Researcher: The target is dUTP diphosphatase from the Patescibacteria group.

Target sequence: MHVDIRRIDTELSLPEYKTEGAVAMDCAARVDTVIPARGIAYVPLNIGVKPPKGYTVIMAARSSLHKKGLLLPNAIGIFDEDFSGDDDEYHAVVYNFTDAEVTVARGDRITQIIVLPFDRVTWNEVATHGVATRGGFGSTGV

Starting nanobody sequence: QVQLVESGGGLVQVGGSLRLSCVVSGSNFGNAIVGWYRQAPGKRREMVADITNSGSAYYAGSVKGRFTISRDNAKKTSYLQMNNVKPEDTGVYYCRLLGPGTYWGQGTQVTVSS

Co-folded model of the target and the binder:
């Protein structure tokens, strides 16, 4: 499907699928950003995405981010349909879990995005589901 | 509440200079990225310059070598020094703070006249 995307800096490449089986596309840092030891910084990702109605954009760390000493303290980004104006640039918050400064260089691919369909729900509240528990939250690992 | 107040806009002759200021309140300024954006009539808002938490500066190609962005963390203020201005620099200049969220000022008008 076709999805509208805007770049802030057109010298950086658009996100792309790297393999035929890829489900997500990497996002690159637009500027060099220094993340203090045991601290956070915000990294602009150069893009704004306008998905079709009924779709969201999910952002997660690339699997290699921890090798830089970094993680996303918010775990994932969930972008509302209306976070798609011309002034809306995607950014990541990053946490440095090491005792030394870490630099994210311009062009470094630190996150990835996927476009997913979603349904809005209305609740039908019930007193019970009428089903016995199977045990959850780690109890099924007996 | 985060507030950004731009100042220093006005009329400037082609080839002249102007300095814009953005004062930020209600945010952790020191770990944020501060940017200057501009909007000409009938055009989309475009990035002019960004300055990172460490002081590294990035510029749009159209202003590189003519404009200088700086920041004073003690005063929670960013400056945009505009030198050798051209007619295409005319527009409303907005300060942007990129931190826990994205915040914009109300803008200051710059008009370059011949």
């Amino acid at each position: 499907m076709h999805v509208d995307i805007r770049r802030i800096d057109t010298e950086l490449s658009l996100p792309e699928y790297k393999t035929e089986g890829a489900v997500a596309m990497d996002c690159a840092a637009r500027v060099d950003t220094v993340i203090p030891a045991r601290g956070i910084a915000y990294v602009p990702l150069n893009i704004g995405v306008k998905p079709p109605k009924g779709y969201t954009v999910i952002m997660a760390a690339r699997s290699s981010l921890h090798k830089k000493g970094l993680l996303l303290p918010n775990a994932i980004g969930i972008f509302d349909e209306d976070f798609s104006g011309d002034d809306d640039e995607y950014h990541a918050v990053v946490y440095n879990f090491t005792d030394a400064e870490v630099t994210v260089a311009r062009g470094d691919r630190i996150t990835q995005i996927i476009v997913l369909p979603f349904d809005r729900v209305t609740w039908n509240e019930v007193a019970t589901h009428g089903v016995a528990t199977r045990g959850g939250f780690g109890s099924t690992g007996v | 509440q985060v507030q950004l107040v731009e100042s220093g806009g006005g009329l400037v002759q082609v080839g002249g200079s102007l300095r814009l200021s953005c004062v930020v309140s209600g945010s952790n300024f020191g770990n944020a990225i501060v940017g200057w954006y501009r909007q000409a009539p009938g055009k989309r808002r475009e990035m002019v310059a960004d300055i990172t938490n460490s002081g590294s500066a990035y510029y749009a190609g159209s202003v590189k070598g003519r404009f200088t962005i700086s920041r004073d963390n003690a005063k929670k203020t960013s400056y945009l020094q505009m030198n050798n201005v051209k007619p295409e620099d005319t527009g409303v200049y907005y300060c942007r703070l990129l931190g826990p969220g994205t915040y914009w000022g109300q803008g200051t008008q710059v008009t370059v006249s011949s």

Modeller: All structures and outcomes here are predicted rather than measured, so real binding may differ.

Researcher: What does A57P do in the binder's CDR2?

Modeller: It gives a predicted gain and enters the parent sequence, the best design so far. Ala57 has no stable target contact, and proline only grazes target Val31, so the contacts explain little. Proline restricts the backbone and may steady the loop.

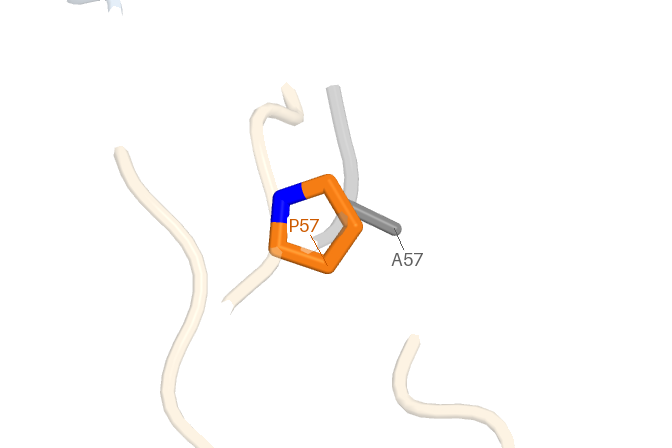
Close-up of A57P, with the old side chain gray and the new one orange; target residues, blue in other views, are too distant to appear. Only one of the repeated predictions is pictured each time, with dashes for its possible hydrogen bonds; a bond that most other predictions lack is treated as absent in the text.

Researcher: What about N31V/Y58K, in CDR1 and CDR2?

Modeller: The modelled interaction gets much weaker. In the parent sequence, Asn31 rests against target Ile40, while Tyr58 covers target Ile8, Asp9 and Val31 and hydrogen-bonds to the Ile8 backbone. The variant cannot be placed reliably. Lysine may be a poor replacement for a flat ring, but either substitution could be responsible.

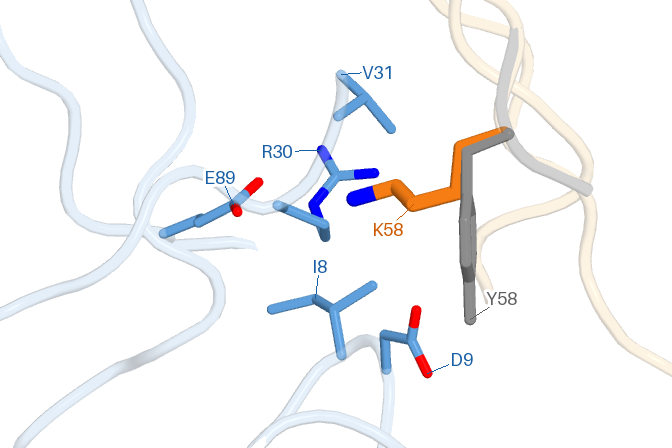
Y58K overlaid on the parent's pose, with target Ile8, Asp9, Arg30, Val31 and Glu89.

Researcher: And L98Y, in CDR3?

Modeller: That is expected to help, and it is kept. Leu98 contacts target His91, whereas tyrosine reaches both His91 and Tyr42. Its broad ring plausibly fits these two aromatic residues on the target's strands better than leucine does.

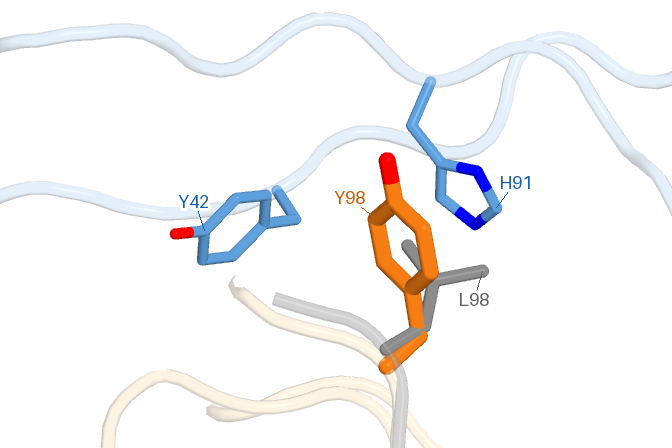
L98Y with target Tyr42 and His91.

Researcher: How does the neighbouring pair G99R/P100G fare?

Modeller: It outperforms the parent sequence in silico, and both substitutions carry forward. Gly99 only brushes target Tyr42, while arginine packs against it. Binder position 100 touches that ring lightly before and after. Added packing or a more flexible loop could account for the gain.

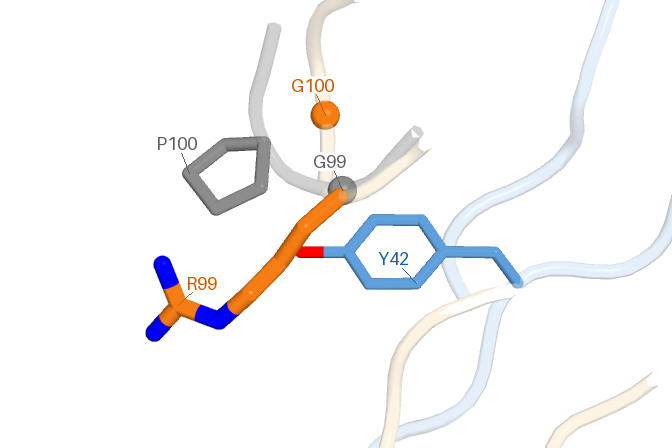
G99R/P100G with target Tyr42.

Researcher: What happens with Y58S?

Modeller: There is a large predicted loss. Serine hydrogen-bonds to target Arg30 but gives up tyrosine's contacts with target Ile8, Asp9 and Val31. Binder Met47 also leaves target Ile8, although binder Arg44 picks up target Asp86. A small polar group apparently cannot replace the ring's packing.

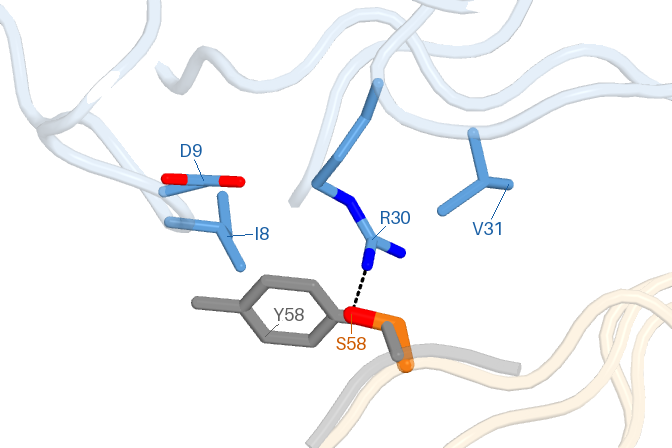
Y58S with target Ile8, Asp9, Arg30 and Val31.

Researcher: How does P57T/Y98F compare?

Modeller: It is a much poorer predicted binder, and the contacts do not show why. Threonine grazes target Val31 as proline does, and phenylalanine still lies against target Tyr42 and His91. Proline's rigidity, tyrosine's hydroxyl or both may matter.

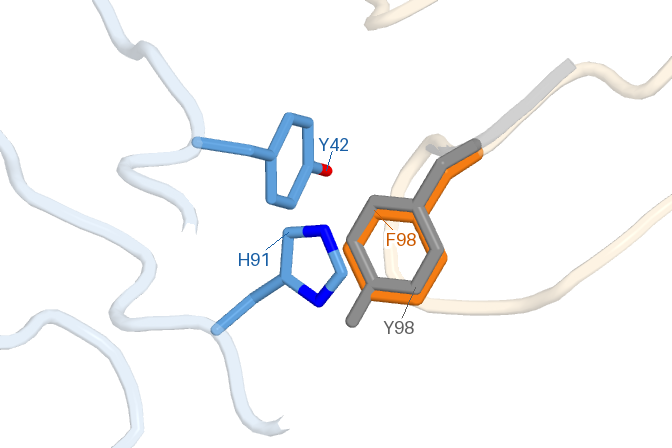
Y98F with target Tyr42 and His91.

Researcher: What does Y98D do on its own?

Modeller: It is expected to hurt badly. Aspartate keeps contact with target His91 and hydrogen-bonds to it, but loses target Tyr42 and brings a negative charge near target Glu89. The binder shifts, gaining some contacts while its Ile33 leaves target Tyr42 and its Asn53 loses a hydrogen bond to the target Val34 backbone. Lost ring packing and charge repulsion are likely contributors.

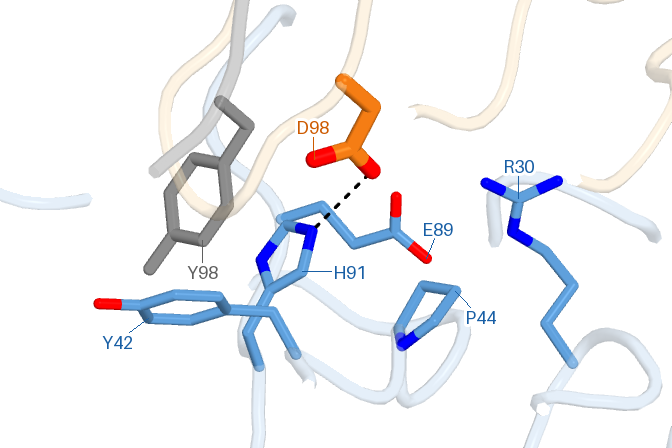
Y98D with target Arg30, Tyr42, Pro44, Glu89 and His91.

Researcher: And P57I/R99Y?

Modeller: This variant underperforms in silico. The substituted positions behave much as before, with 57 skimming target Val31 and 99 lying against target Tyr42. New contacts appear elsewhere, including a hydrogen bond from the binder's Gly100 backbone to that tyrosine. However, binder Thr52 and Tyr58 both leave target Val31, and binder Asn53 loses its bond to target Val34. A loosened CDR2 may outweigh the additions.

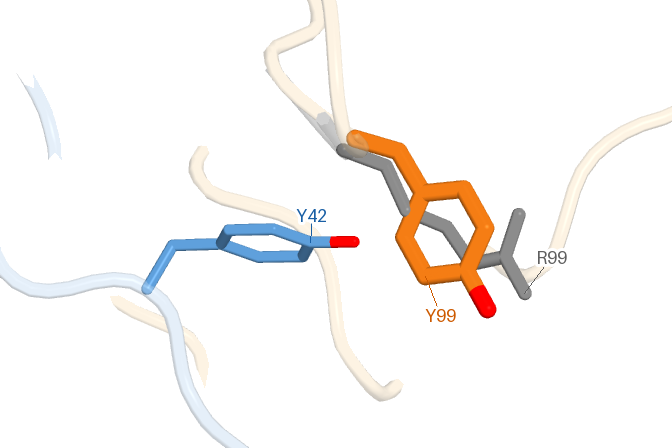
R99Y with target Tyr42.

Researcher: What comes of D50E/Y58D/R99Y/G100V?

Modeller: The predicted loss is large, and no dependable bound arrangement emerges. The substitutions alter Asp50, which forms a salt bridge with target Arg30, remove the Tyr58 ring, and change both residues 99 and 100 beside target Tyr42. Losing that ring is a plausible cause, given Y58S, but it is not isolated here.

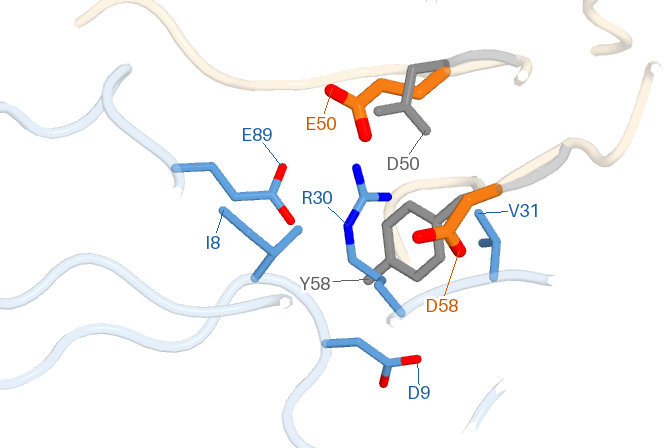
D50E/Y58D overlaid on the parent's pose, with target Ile8, Asp9, Arg30, Val31 and Glu89.

Researcher: What about I33Y, in CDR1?

Modeller: The modelled interaction becomes far weaker. Ile33 sits against target Tyr42 and Pro44, and with tyrosine there the binder has no trustworthy placement. The space may accept a compact hydrophobic side chain but be too tight for a ring.

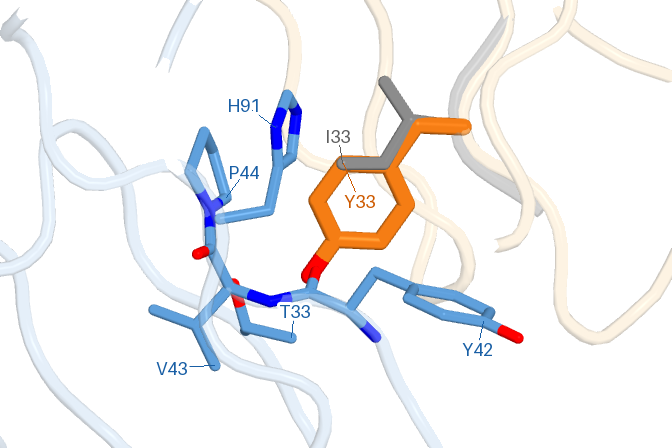
I33Y overlaid on the parent's pose, with target Thr33, Tyr42, Val43, Pro44 and His91.

Researcher: How does Y98R turn out?

Modeller: It underperforms by a wide margin in silico. Tyrosine's packing against target Tyr42 and His91 gives way to an uncertain pose. Since aspartate also does poorly, this site seems to prefer a neutral ring to either charge.

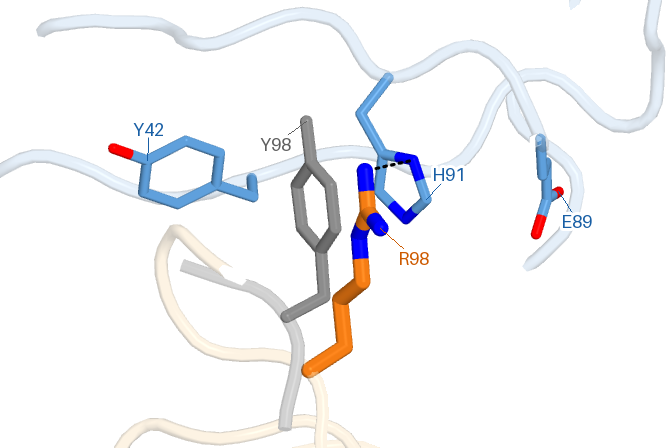
Y98R with target Tyr42, Glu89 and His91.

Researcher: And D50Q/T52F, in CDR2?

Modeller: That makes a far poorer predicted binder, with no reliable docking position. Neutral glutamine cannot reproduce Asp50's salt bridge to target Arg30, though it should ease repulsion from target Glu89. Phenylalanine adds bulk where Thr52 meets target Val31. Either the lost charge pair or crowding could explain the result.

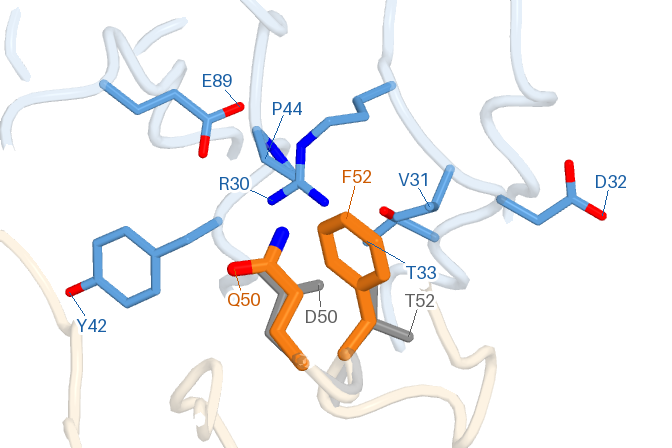
D50Q/T52F overlaid on the parent's pose, with target residues including Arg30, Val31, Asp32 and Glu89.

Researcher: What is the effect of Y58F?

Modeller: The modelled interaction is essentially unchanged, and the parent sequence keeps tyrosine. Phenylalanine loses the hydrogen bond to the target Ile8 backbone but still covers target Ile8, Asp9 and Val31. Set beside Y58S, this suggests that the ring matters much more than the hydroxyl.

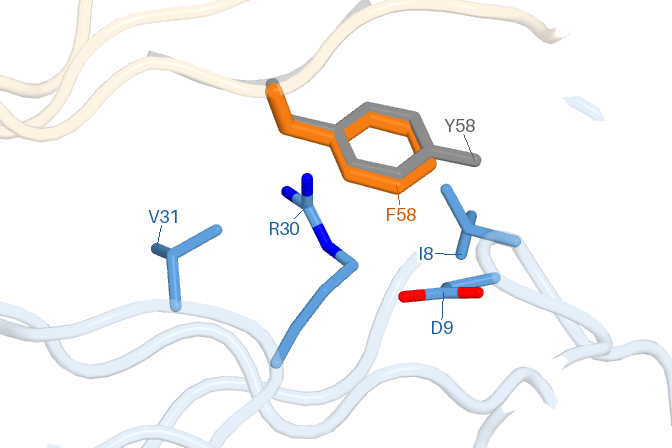
Y58F with target Ile8, Asp9, Arg30 and Val31.

Researcher: What about S56G, in the same loop?

Modeller: It brings a predicted loss. Ser56 rests on target Asp32 and hydrogen-bonds to its backbone, whereas glycine only skims that residue and target Val31. Binder Asn31 and Thr52 gain hydrogen bonds, but binder Ser54 loses its bond to target Val34, and binder Tyr58 leaves target Val31. Serine at 56 probably helps hold the loop in place.

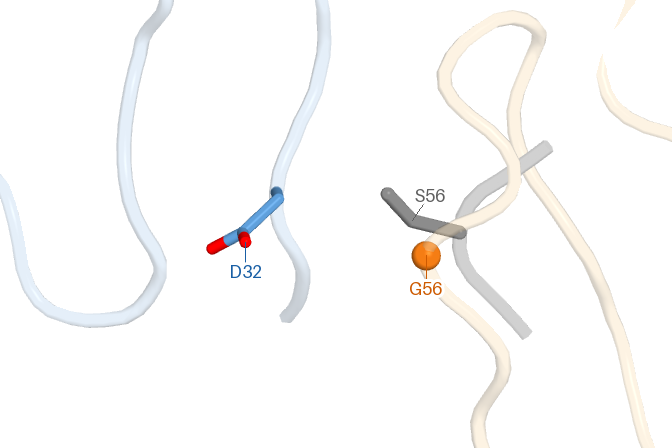
S56G with target Asp32.

Researcher: How does A32G/T52S/S54A/R99S do?

Modeller: It is a better predicted binder and becomes the parent sequence. Ser52 keeps threonine's contact with target Val31 and adds a hydrogen bond to the target Asp32 backbone. Ala54 trades serine's bond to the target Val34 backbone for packing along target Asp32, Thr33 and Val34. Ser99 touches target Tyr42 more lightly than arginine, and Gly32, like alanine, makes no lasting contact.

Nearby, binder Asn31 settles against target Ala41 and Tyr42, bonding backbone to backbone with the latter. Binder Ile33 loses target Tyr42, and binder Tyr58 loses target Val31. Smaller side chains may let the loops approach the target's backbone, but no single substitution can take the credit.

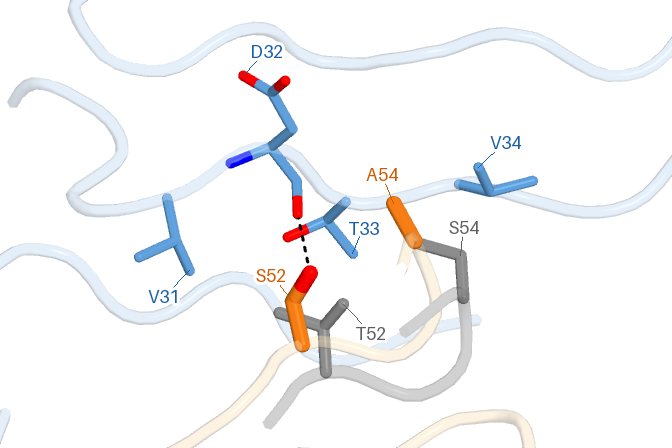
T52S/S54A with target Val31, Asp32, Thr33 and Val34.

Researcher: And A54S/Y98I/S99A/G100P?

Modeller: Together they are expected to hurt greatly. Ser54 hydrogen-bonds to the target Asp32 backbone, but its packing narrows to target Val34. Ile98 still meets target Tyr42 and His91, and Ala99 and Pro100 now lie more fully against that tyrosine. Meanwhile, binder Asn31 moves its packing from target Ala41 and Tyr42 to Ile40, and binder Ser52 leaves target Val31. Those changes or the missing ring at 98 may outweigh the extra CDR3 contact.

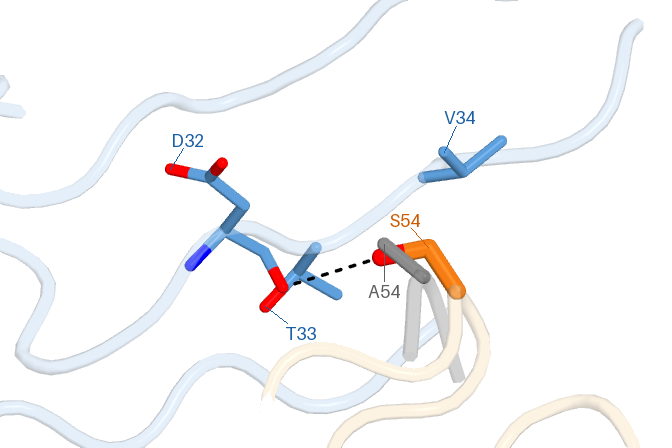
A54S with target Asp32, Thr33 and Val34.

Researcher: Which design is best overall?

Modeller: The one carrying A32G/T52S/S54A/A57P/L98Y/G99S/P100G relative to the start. Its modelled interaction is far stronger than the starting nanobody's, and its interface is predicted with confidence.

Final sequence: QVQLVESGGGLVQVGGSLRLSCVVSGSNFGNGIVGWYRQAPGKRREMVADISNAGSPYYAGSVKGRFTISRDNAKKTSYLQMNNVKPEDTGVYYCRLYSGGTYWGQGTQVTVSS

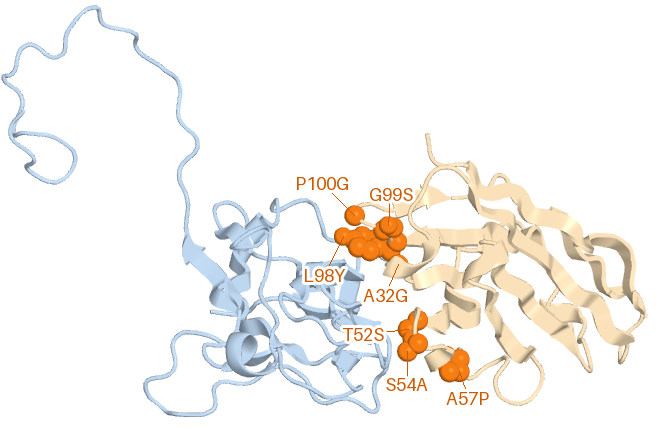
The whole final complex, with the target pale blue, the binder pale orange and side chains that differ from the start as orange spheres.

Researcher: What does this target want from a binder?

Modeller: The predictions favor two aromatic anchors. Binder position 58 takes tyrosine or phenylalanine against target Ile8 and Asp9, while position 98 does best with tyrosine against target Tyr42 and His91.

They also favor small CDR2 residues along the target's Val31 to Val34 stretch. There, binder Ser52, Asn53 and Ser56 hydrogen-bond to the target backbone, Ala54 supplies packing, and Pro57 may stiffen the loop. In CDR1, binder Asn31 pairs with the backbone of target Tyr42.

Salt bridges complete the modelled interface, joining binder Asp50 to target Arg30 and the binder's framework Arg44 and Arg45 to target Asp86 and Asp87, though no variant isolates their value.

The predictions argue against losing the ring at binder position 58, placing a charge at 98, putting a bulky ring at 33 or trimming 56 to glycine. Replacing Asp50 or Pro57 and enlarging residue 52 also look risky, but that evidence comes only from combined substitutions.